The target is acylphosphatase from Bacillaceae.

Target sequence: MIAHIIATGKVQGVGFRFTVQQKAISFEITGWVKNLEDGSVEIEAEGTSEQLNIFIQSLKKELNPFVKIKDLHIEVKDVLKGYKKFRVLY

Starting nanobody, numbered sequentially rather than by an antibody scheme: EVQLVESGGGLVQPGRSLTLSCAASGFTFNSYFVGWYRQAPGKQRELVAAIFLVLLKYADSVKGRFTISRDNAKNSIYLQMNSLRPEDTALYYCARSRSSNTPGGPDYWGQGTQVTVSS

Structure prediction before any mutation:
Amino acid sequence: MIAHIIATGKVQGVGFRFTVQQKAISFEITGWVKNLEDGSVEIEAEGTSEQLNIFIQSLKKELNPFVKIKDLHIEVKDVLKGYKKFRVLY
Amino acid sequence: EVQLVESGGGLVQPGRSLTLSCAASGFTFNSYFVGWYRQAPGKQRELVAAIFLVLLKYADSVKGRFTISRDNAKNSIYLQMNSLRPEDTALYYCARSRSSNTPGGPDYWGQGTQVTVSS
């Protein structure tokens, strides 16, 4: 399964992409994370629906105090792209 | 064929509780957001609550009063509505979506069940 996620709020310049990568690795999630020009962060995560659910829950709860997520827009597809790692893109 | 069948609507007094049910079929239940939307007369449909496995989303107007839940064995979702108010009066729809955002996220809608909160 693929989850495509847009995180809005205070999510750039606060270590959020690194945090996303570390959480993804710990839950065996593959894909990528990058900053968008509008100040949001884009995530594409591949895994089982159960792994993705736990991963997304961890993004909401276990953040440093400088990260302030206003909203997570999540779109899911029951397909695979075959990502091998979880990368931070620039 | 995708089907969403709502039940449990009715007339209730302010401050009382009601439980809505939605039976889903024809799709992989764990691969989609499933949720409740409502439409009051003369207004647009709005999200009430949605669930994707254990991920929950609520409209601000219902937080703390409404609870969405699911039963995978029955392919069903439920909306427990507590402390009902006249402004909760609406036609309540069960809907399926690939997306957590509102409106315009759902690709399938049920027929709706009426909830009327009045003295």

All structures and binding outcomes here are computed predictions, with no affinity measurements behind them.

The first mutant changes leucine 53 to threonine in the nanobody's CDR2, where the leucine rests against Ser49 and Asn53 on a target helix. The swap is predicted to impair binding, so the starting design remains the parent sequence. No reliable pose emerges, but a shorter, more polar side chain probably covers that stretch of helix less well.

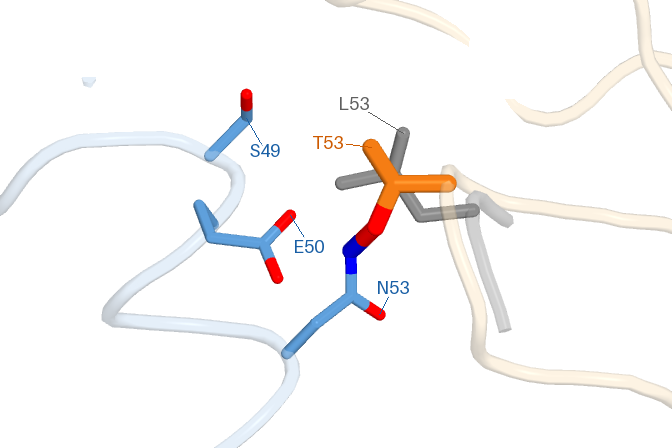
Leucine 53 to threonine, with the old side chain in gray, the new one in orange, and target Ser49, Glu50 and Asn53 in blue. Throughout, dashed lines are the polar contacts of just the one model drawn; the text counts only contacts that most of the models share.

In CDR3, swapping asparagine 101 to arginine replaces a residue that lies against target His73 and hydrogen-bonds to it. Predicted binding is essentially unchanged, and the asparagine stays. The modelled complex is too uncertain to show how the much longer arginine is accommodated.

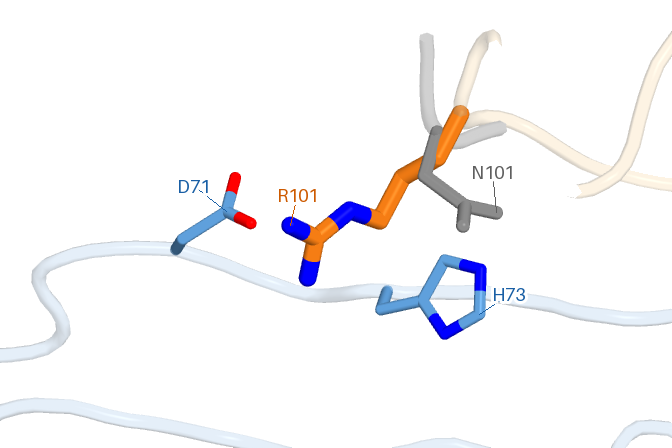
Asparagine 101 to arginine, beside target Asp71 and His73.

The next mutant pairs valine 54 to histidine with lysine 57 to tyrosine, both in CDR2. The valine touches target Gln57 and has a backbone hydrogen bond with target Asn53, while the lysine forms a salt bridge with target Asp71. Together the swaps are predicted to be deleterious, and both are dropped. There is no trustworthy pose to inspect. Tyrosine cannot supply the lysine's charge and histidine may crowd the helix, but either could be responsible.

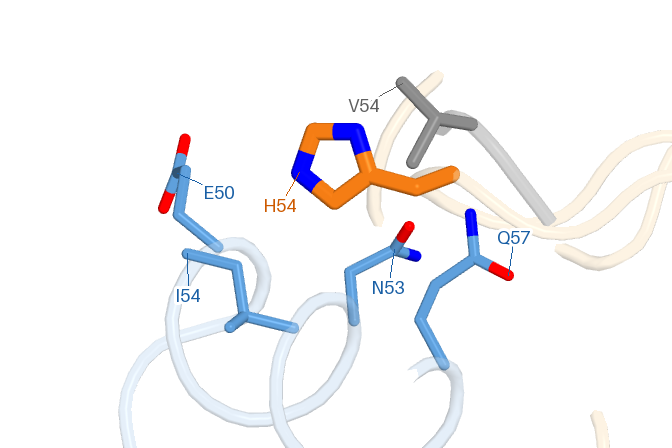
Valine 54 to histidine, laid onto the parent's pose near target Glu50, Asn53, Ile54 and Gln57.

Over in CDR1, serine 31 to lysine alters a residue that only grazes target Met1, Val76 and Asp78. This is predicted to improve binding, and Lys31 enters the parent sequence. The lysine lies against target Met1 and Asp78 and forms a salt bridge with the latter, although binder Val54 loses its packing against target Gln57. The likely gain is a positive charge with enough reach to meet an acidic loop residue.

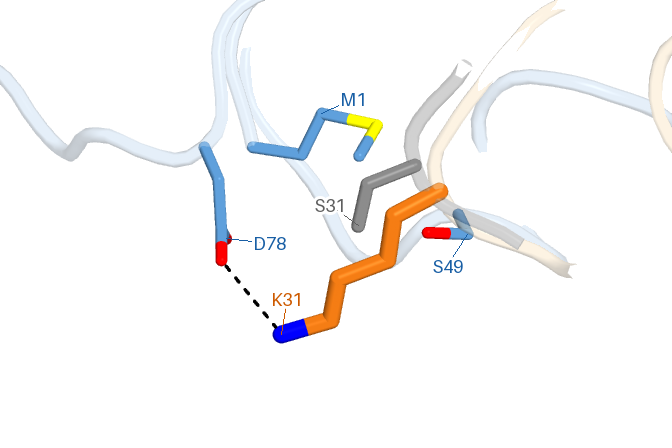
Serine 31 to lysine, with target Met1, Ser49 and Asp78.

On that background, valine 54 to threonine comes together with asparagine 101 to aspartate. The valine still has its backbone hydrogen bond with target Asn53, and the asparagine its packing and hydrogen bond with target His73. Predicted binding is greatly improved, and both swaps are carried forward.

Binder Thr54 now hydrogen-bonds to target Asn53 and Gln57, with a backbone bond to Gln57 as well. Binder Asp101 keeps the contacts with target His73, despite sitting near the like charge of target Asp71. Elsewhere, binder Phe52 gains packing against target Met1 and Ser49 while losing a backbone bond with target Asn53, and binder Lys57 picks up a hydrogen bond to the backbone of target Leu72. Threonine offers the helix's amide groups a hydroxyl on a valine-sized frame, and aspartate may be a better partner for histidine, but this mutant cannot divide the credit.

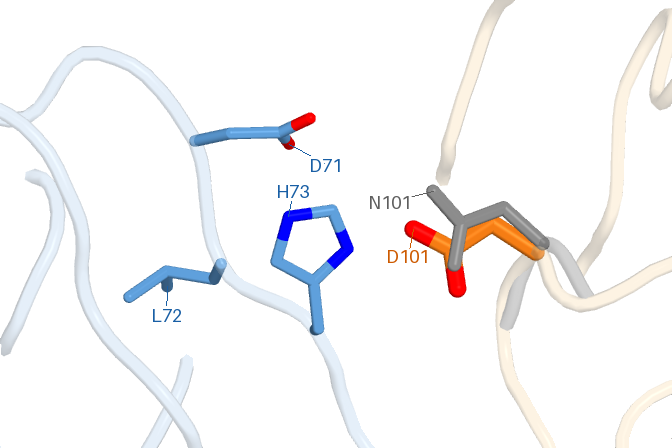
Asparagine 101 to aspartate, alongside target Asp71, Leu72 and His73.

Serine 99 to aspartate changes a CDR3 residue that, in this parent, only brushes target Ile74 and Glu75. The swap is predicted to impair binding severely and is not kept. The mutant cannot be placed with confidence, though a carboxylate here could be repelled by target Glu75 and disturb the neighbouring backbone pairing between CDR3 and the target strand.

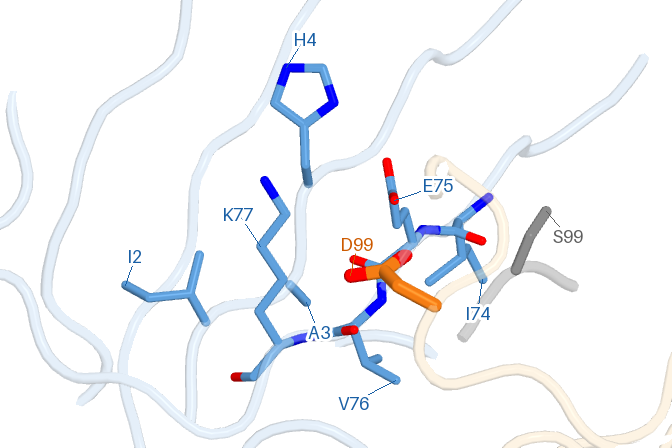
Serine 99 to aspartate, laid onto the parent's pose among target residues including His4, Ile74, Glu75 and Val76.

Back in CDR1, lysine 31 to methionine replaces the side chain that contacts target Met1 and pairs with the charge of target Asp78. Predicted binding is sharply reduced, so the lysine stays. Methionine still touches both residues but makes no salt bridge, and binder Phe52 loses contact with target Ser49. Since the two side chains are similar in length, the charge appears to be what matters.

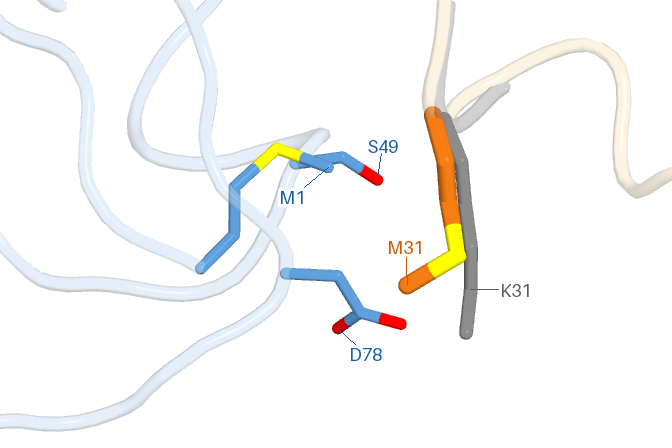
Lysine 31 to methionine, near target Met1, Ser49 and Asp78.

Another double mutant takes serine 100 to aspartate and aspartate 101 to asparagine. The serine sits against target Ile74, pairing with it backbone to backbone and making a further hydrogen bond to its main chain, while the aspartate engages target His73. The combination is predicted to be deleterious, leaving the parent sequence as it is. Binder Asp100 preserves the serine's contacts, but Asn101 hardly reaches target His73, and binder Lys57 loses its bond to target Leu72. The negative charge may be better placed at 101 than at 100, though the two effects are not separated.

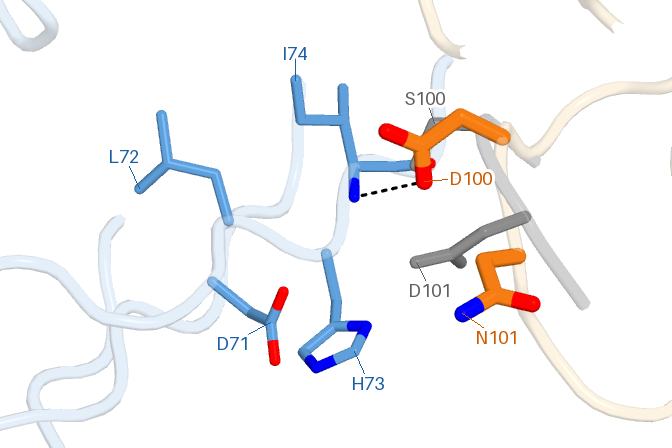
Serine 100 to aspartate and aspartate 101 to asparagine, along target Asp71, Leu72, His73 and Ile74.

Aspartate 101 to tyrosine puts an aromatic ring in place of the carboxylate that bonds to target His73 near target Asp71. A large loss of binding is predicted, and the aspartate is retained. Tyrosine leans on the histidine without hydrogen-bonding to it, and CDR2 loses contacts with target Ser49, Asn53 and Leu72. A compact hydrogen-bonding partner seems to be worth more here than relief from the nearby like charge.

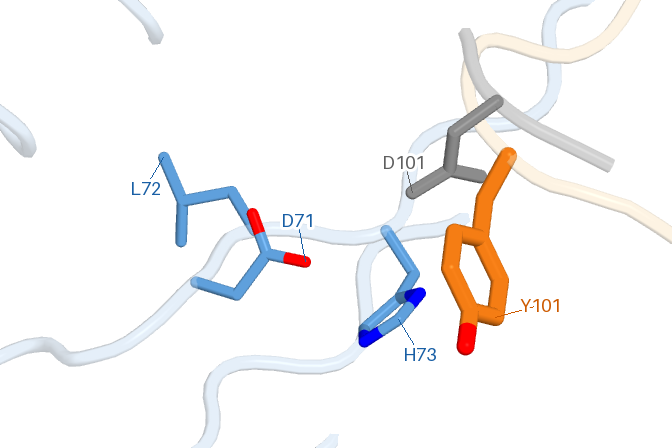
Aspartate 101 to tyrosine, with target Asp71, Leu72 and His73.

In CDR2, phenylalanine 52 to threonine is combined with threonine 54 to serine. In the parent, the ring covers target Met1 and Ser49, and the threonine hydrogen-bonds to target Asn53 and Gln57. This pair is predicted to be strongly deleterious and is set aside. No dependable pose is available. Because serine preserves a hydroxyl, the missing ring is the more obvious suspect, but a contribution from position 54 cannot be excluded.

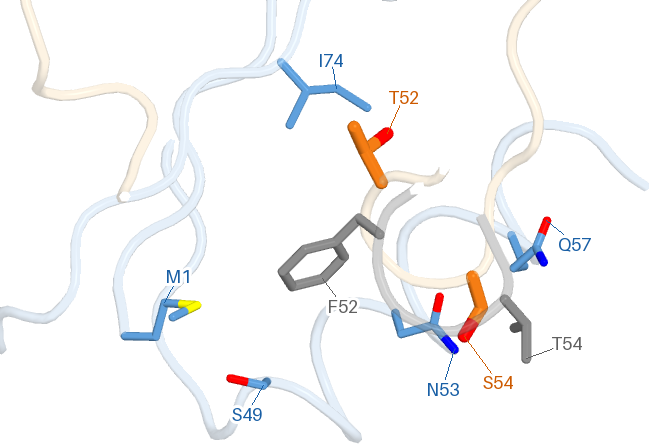
Phenylalanine 52 to threonine and threonine 54 to serine, laid onto the parent's pose with target Met1, Ser49, Asn53, Gln57 and Ile74.

Further along CDR3, proline 106 to alanine affects a residue with no persistent contact with the target. The swap is predicted to be beneficial, and Ala106 joins the parent sequence. Alanine makes no lasting contact either, so the contacts do not explain the result. Releasing the proline's backbone constraint might help the loop settle, but that is conjecture.

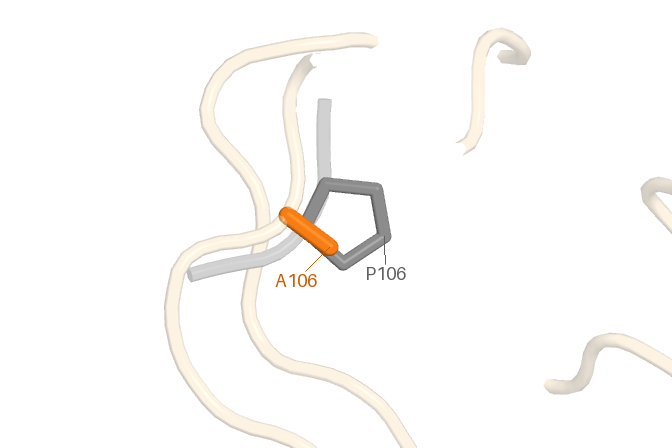
Proline 106 to alanine, with no target residue near enough to be drawn.

Phenylalanine 52 to glutamine replaces a ring that now contacts target Met1, Ser49 and Val76. Predicted binding is much reduced, and the phenylalanine remains. The model finds no convincing placement for this mutant. A flexible, polar amide is presumably a poor substitute for a broad nonpolar face against methionine and valine.

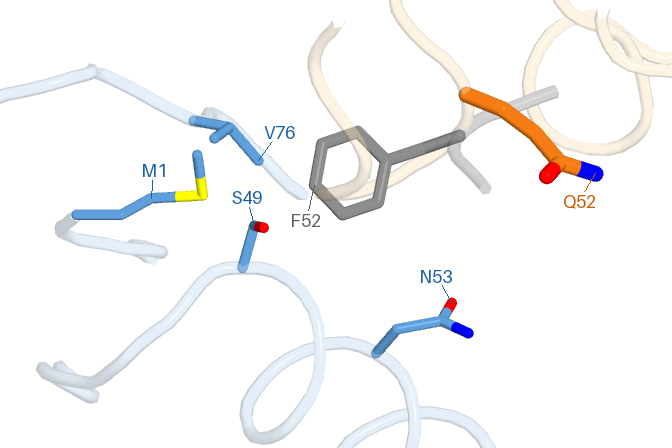
Phenylalanine 52 to glutamine, among target Met1, Ser49, Asn53 and Val76.

With serine 100 to lysine, a long, positive side chain replaces the small one that nestles against target Ile74 and bonds to its backbone. This is predicted to impair binding markedly, so it is not adopted. The lysine keeps those contacts and even adds a salt bridge with target Asp71 and a hydrogen bond to the backbone of target Leu72. However, binder Thr54 and Leu55 lose their backbone bonds with target Asn53, and the leucine its packing there. Fitting lysine against the strand may therefore pull CDR2 away from the helix.

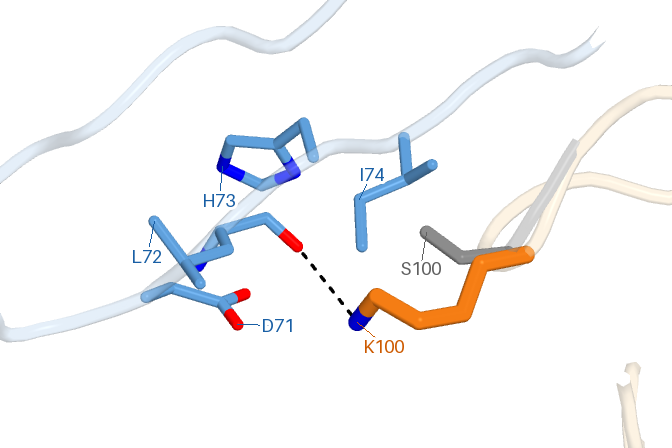
Serine 100 to lysine, beside target Asp71, Leu72, His73 and Ile74.

Serine 100 to glutamate brings the opposite charge to the same site on target Ile74. Here predicted binding is greatly reduced, and the serine stays. Glutamate touches target His73 and Ile74 and still bonds to the latter's main chain, but the backbone-to-backbone pairing is gone, as is the bond from binder Lys57 to target Leu72. With both charges disfavoured, side-chain size is a likely part of the problem.

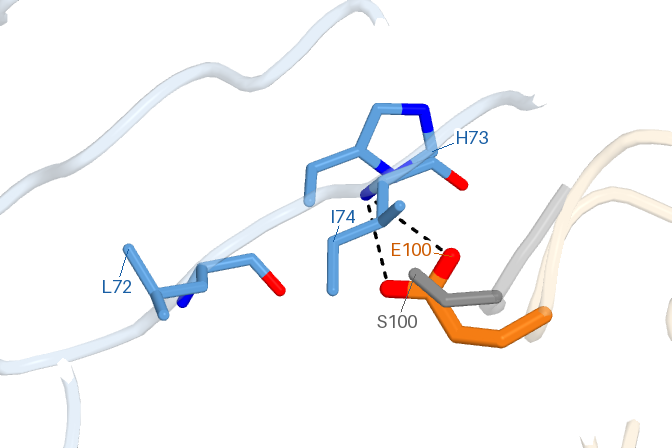
Serine 100 to glutamate, against target Leu72, His73 and Ile74.

Phenylalanine 52 to serine puts a small hydroxyl side chain where the ring meets target Met1, Ser49 and Val76. The mutant is predicted to bind far more weakly and is discarded. Its pose is unresolved, but the result agrees with the glutamine and threonine mutants in suggesting that this patch needs hydrophobic bulk.

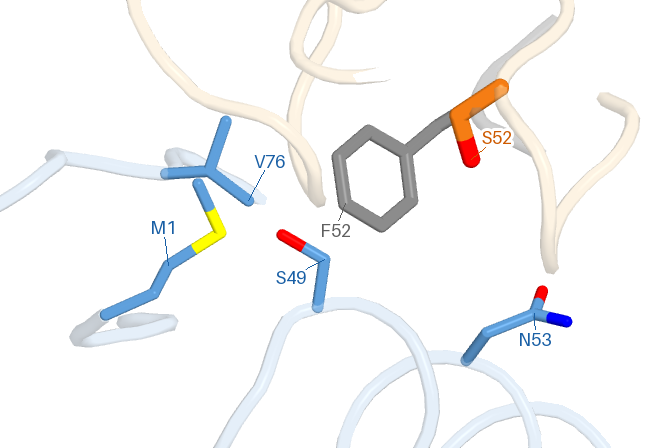
Phenylalanine 52 to serine, laid onto the parent's pose with target Met1, Ser49, Asn53 and Val76.

Next, phenylalanine 33 to leucine in CDR1 accompanies leucine 55 to isoleucine in CDR2. The phenylalanine lies on Ile74 and Val76 of the target strand, and the leucine on Asn53, Ile56 and Gln57 of the target helix. The swaps are predicted to be highly deleterious together, and neither is kept. Without a credible pose or single mutants, the cause cannot be assigned. Both positions remain hydrophobic, which suggests that shape matters in at least one.

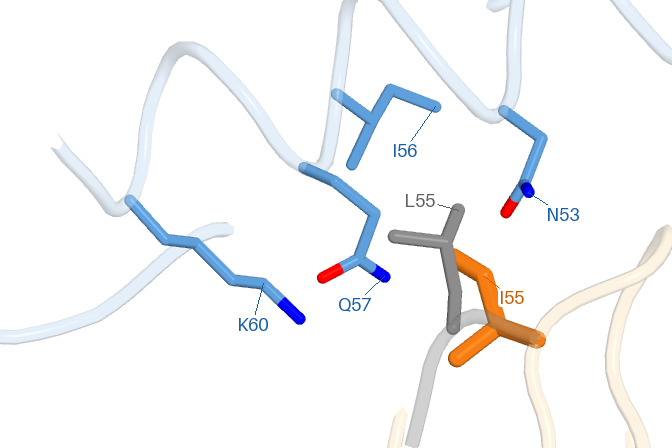
Leucine 55 to isoleucine, with target Asn53, Ile56, Gln57 and Lys60.

Lysine 31 to tyrosine exchanges the residue that touches target Met1 and salt-bridges target Asp78 for an aromatic one. Predicted binding is reduced, and the parent sequence stands. The ring settles against target Met1 and Ser49 but leaves Asp78 behind, and binder Asn30 loses its backbone hydrogen bond with target Ser49. As with methionine, packing apparently does not make up for the missing charge pair.

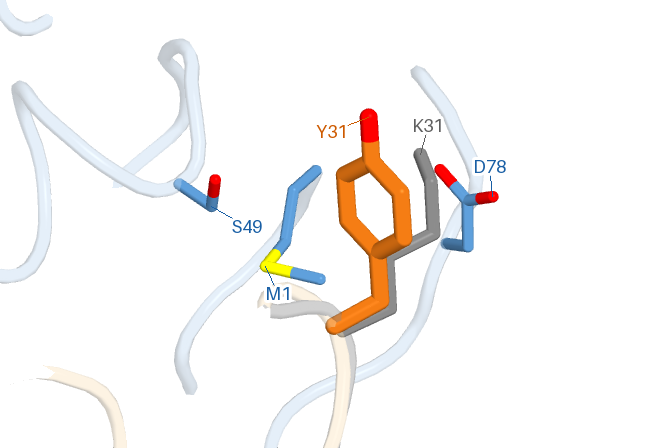
Lysine 31 to tyrosine, beside target Met1, Ser49 and Asp78.

The best design in the series carries serine 31 to lysine, valine 54 to threonine, asparagine 101 to aspartate and proline 106 to alanine. Its predicted binding is far better than that of the starting nanobody, and its interface is modelled with confidence.

Final sequence: EVQLVESGGGLVQPGRSLTLSCAASGFTFNKYFVGWYRQAPGKQRELVAAIFLTLLKYADSVKGRFTISRDNAKNSIYLQMNSLRPEDTALYYCARSRSSDTPGGADYWGQGTQVTVSS

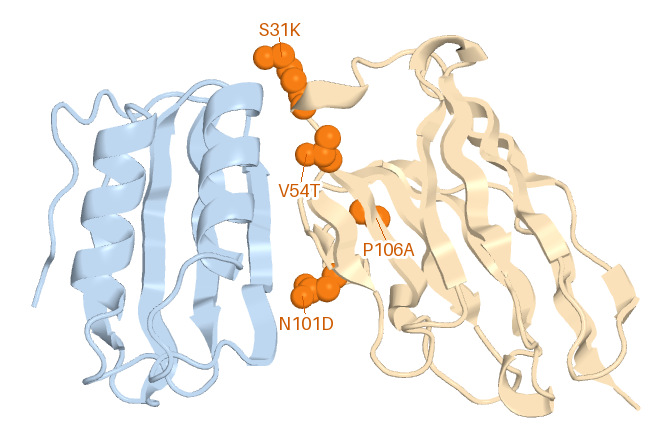
The whole final complex, with the target in pale blue, the binder in pale orange and the side chains that differ from the start as orange spheres.

The predictions favour a binder that holds the target's helix and its Asp71 to Val76 strand at the same time. The nonpolar contact comes from binder Phe33 on target Ile74 and Val76, binder Phe52 on target Met1, Ser49 and Val76, and binder Leu53 and Leu55 along the helix. Around these, the favoured design has a long positive side chain at 31 for target Asp78, and salt bridges from binder Lys57 and Arg98 to target Asp71 and Glu75, respectively. Binder Arg98 and a small Ser100 pair their backbones with the strand. Threonine at 54, bonding to target Asn53 and Gln57, and aspartate at 101, bonding to target His73, are favoured as a pair, and alanine is preferred to proline at 106 for reasons the contacts do not reveal.

On the same evidence, the things to avoid in the binder are smaller polar residues at 52 or 53, reshaping 33 and 55 together, an uncharged residue at 31, aspartate at 99, long charged side chains at 100 and tyrosine at 101. Extra contacts on the strand are not expected to help if they cost the binder its hold on the helix.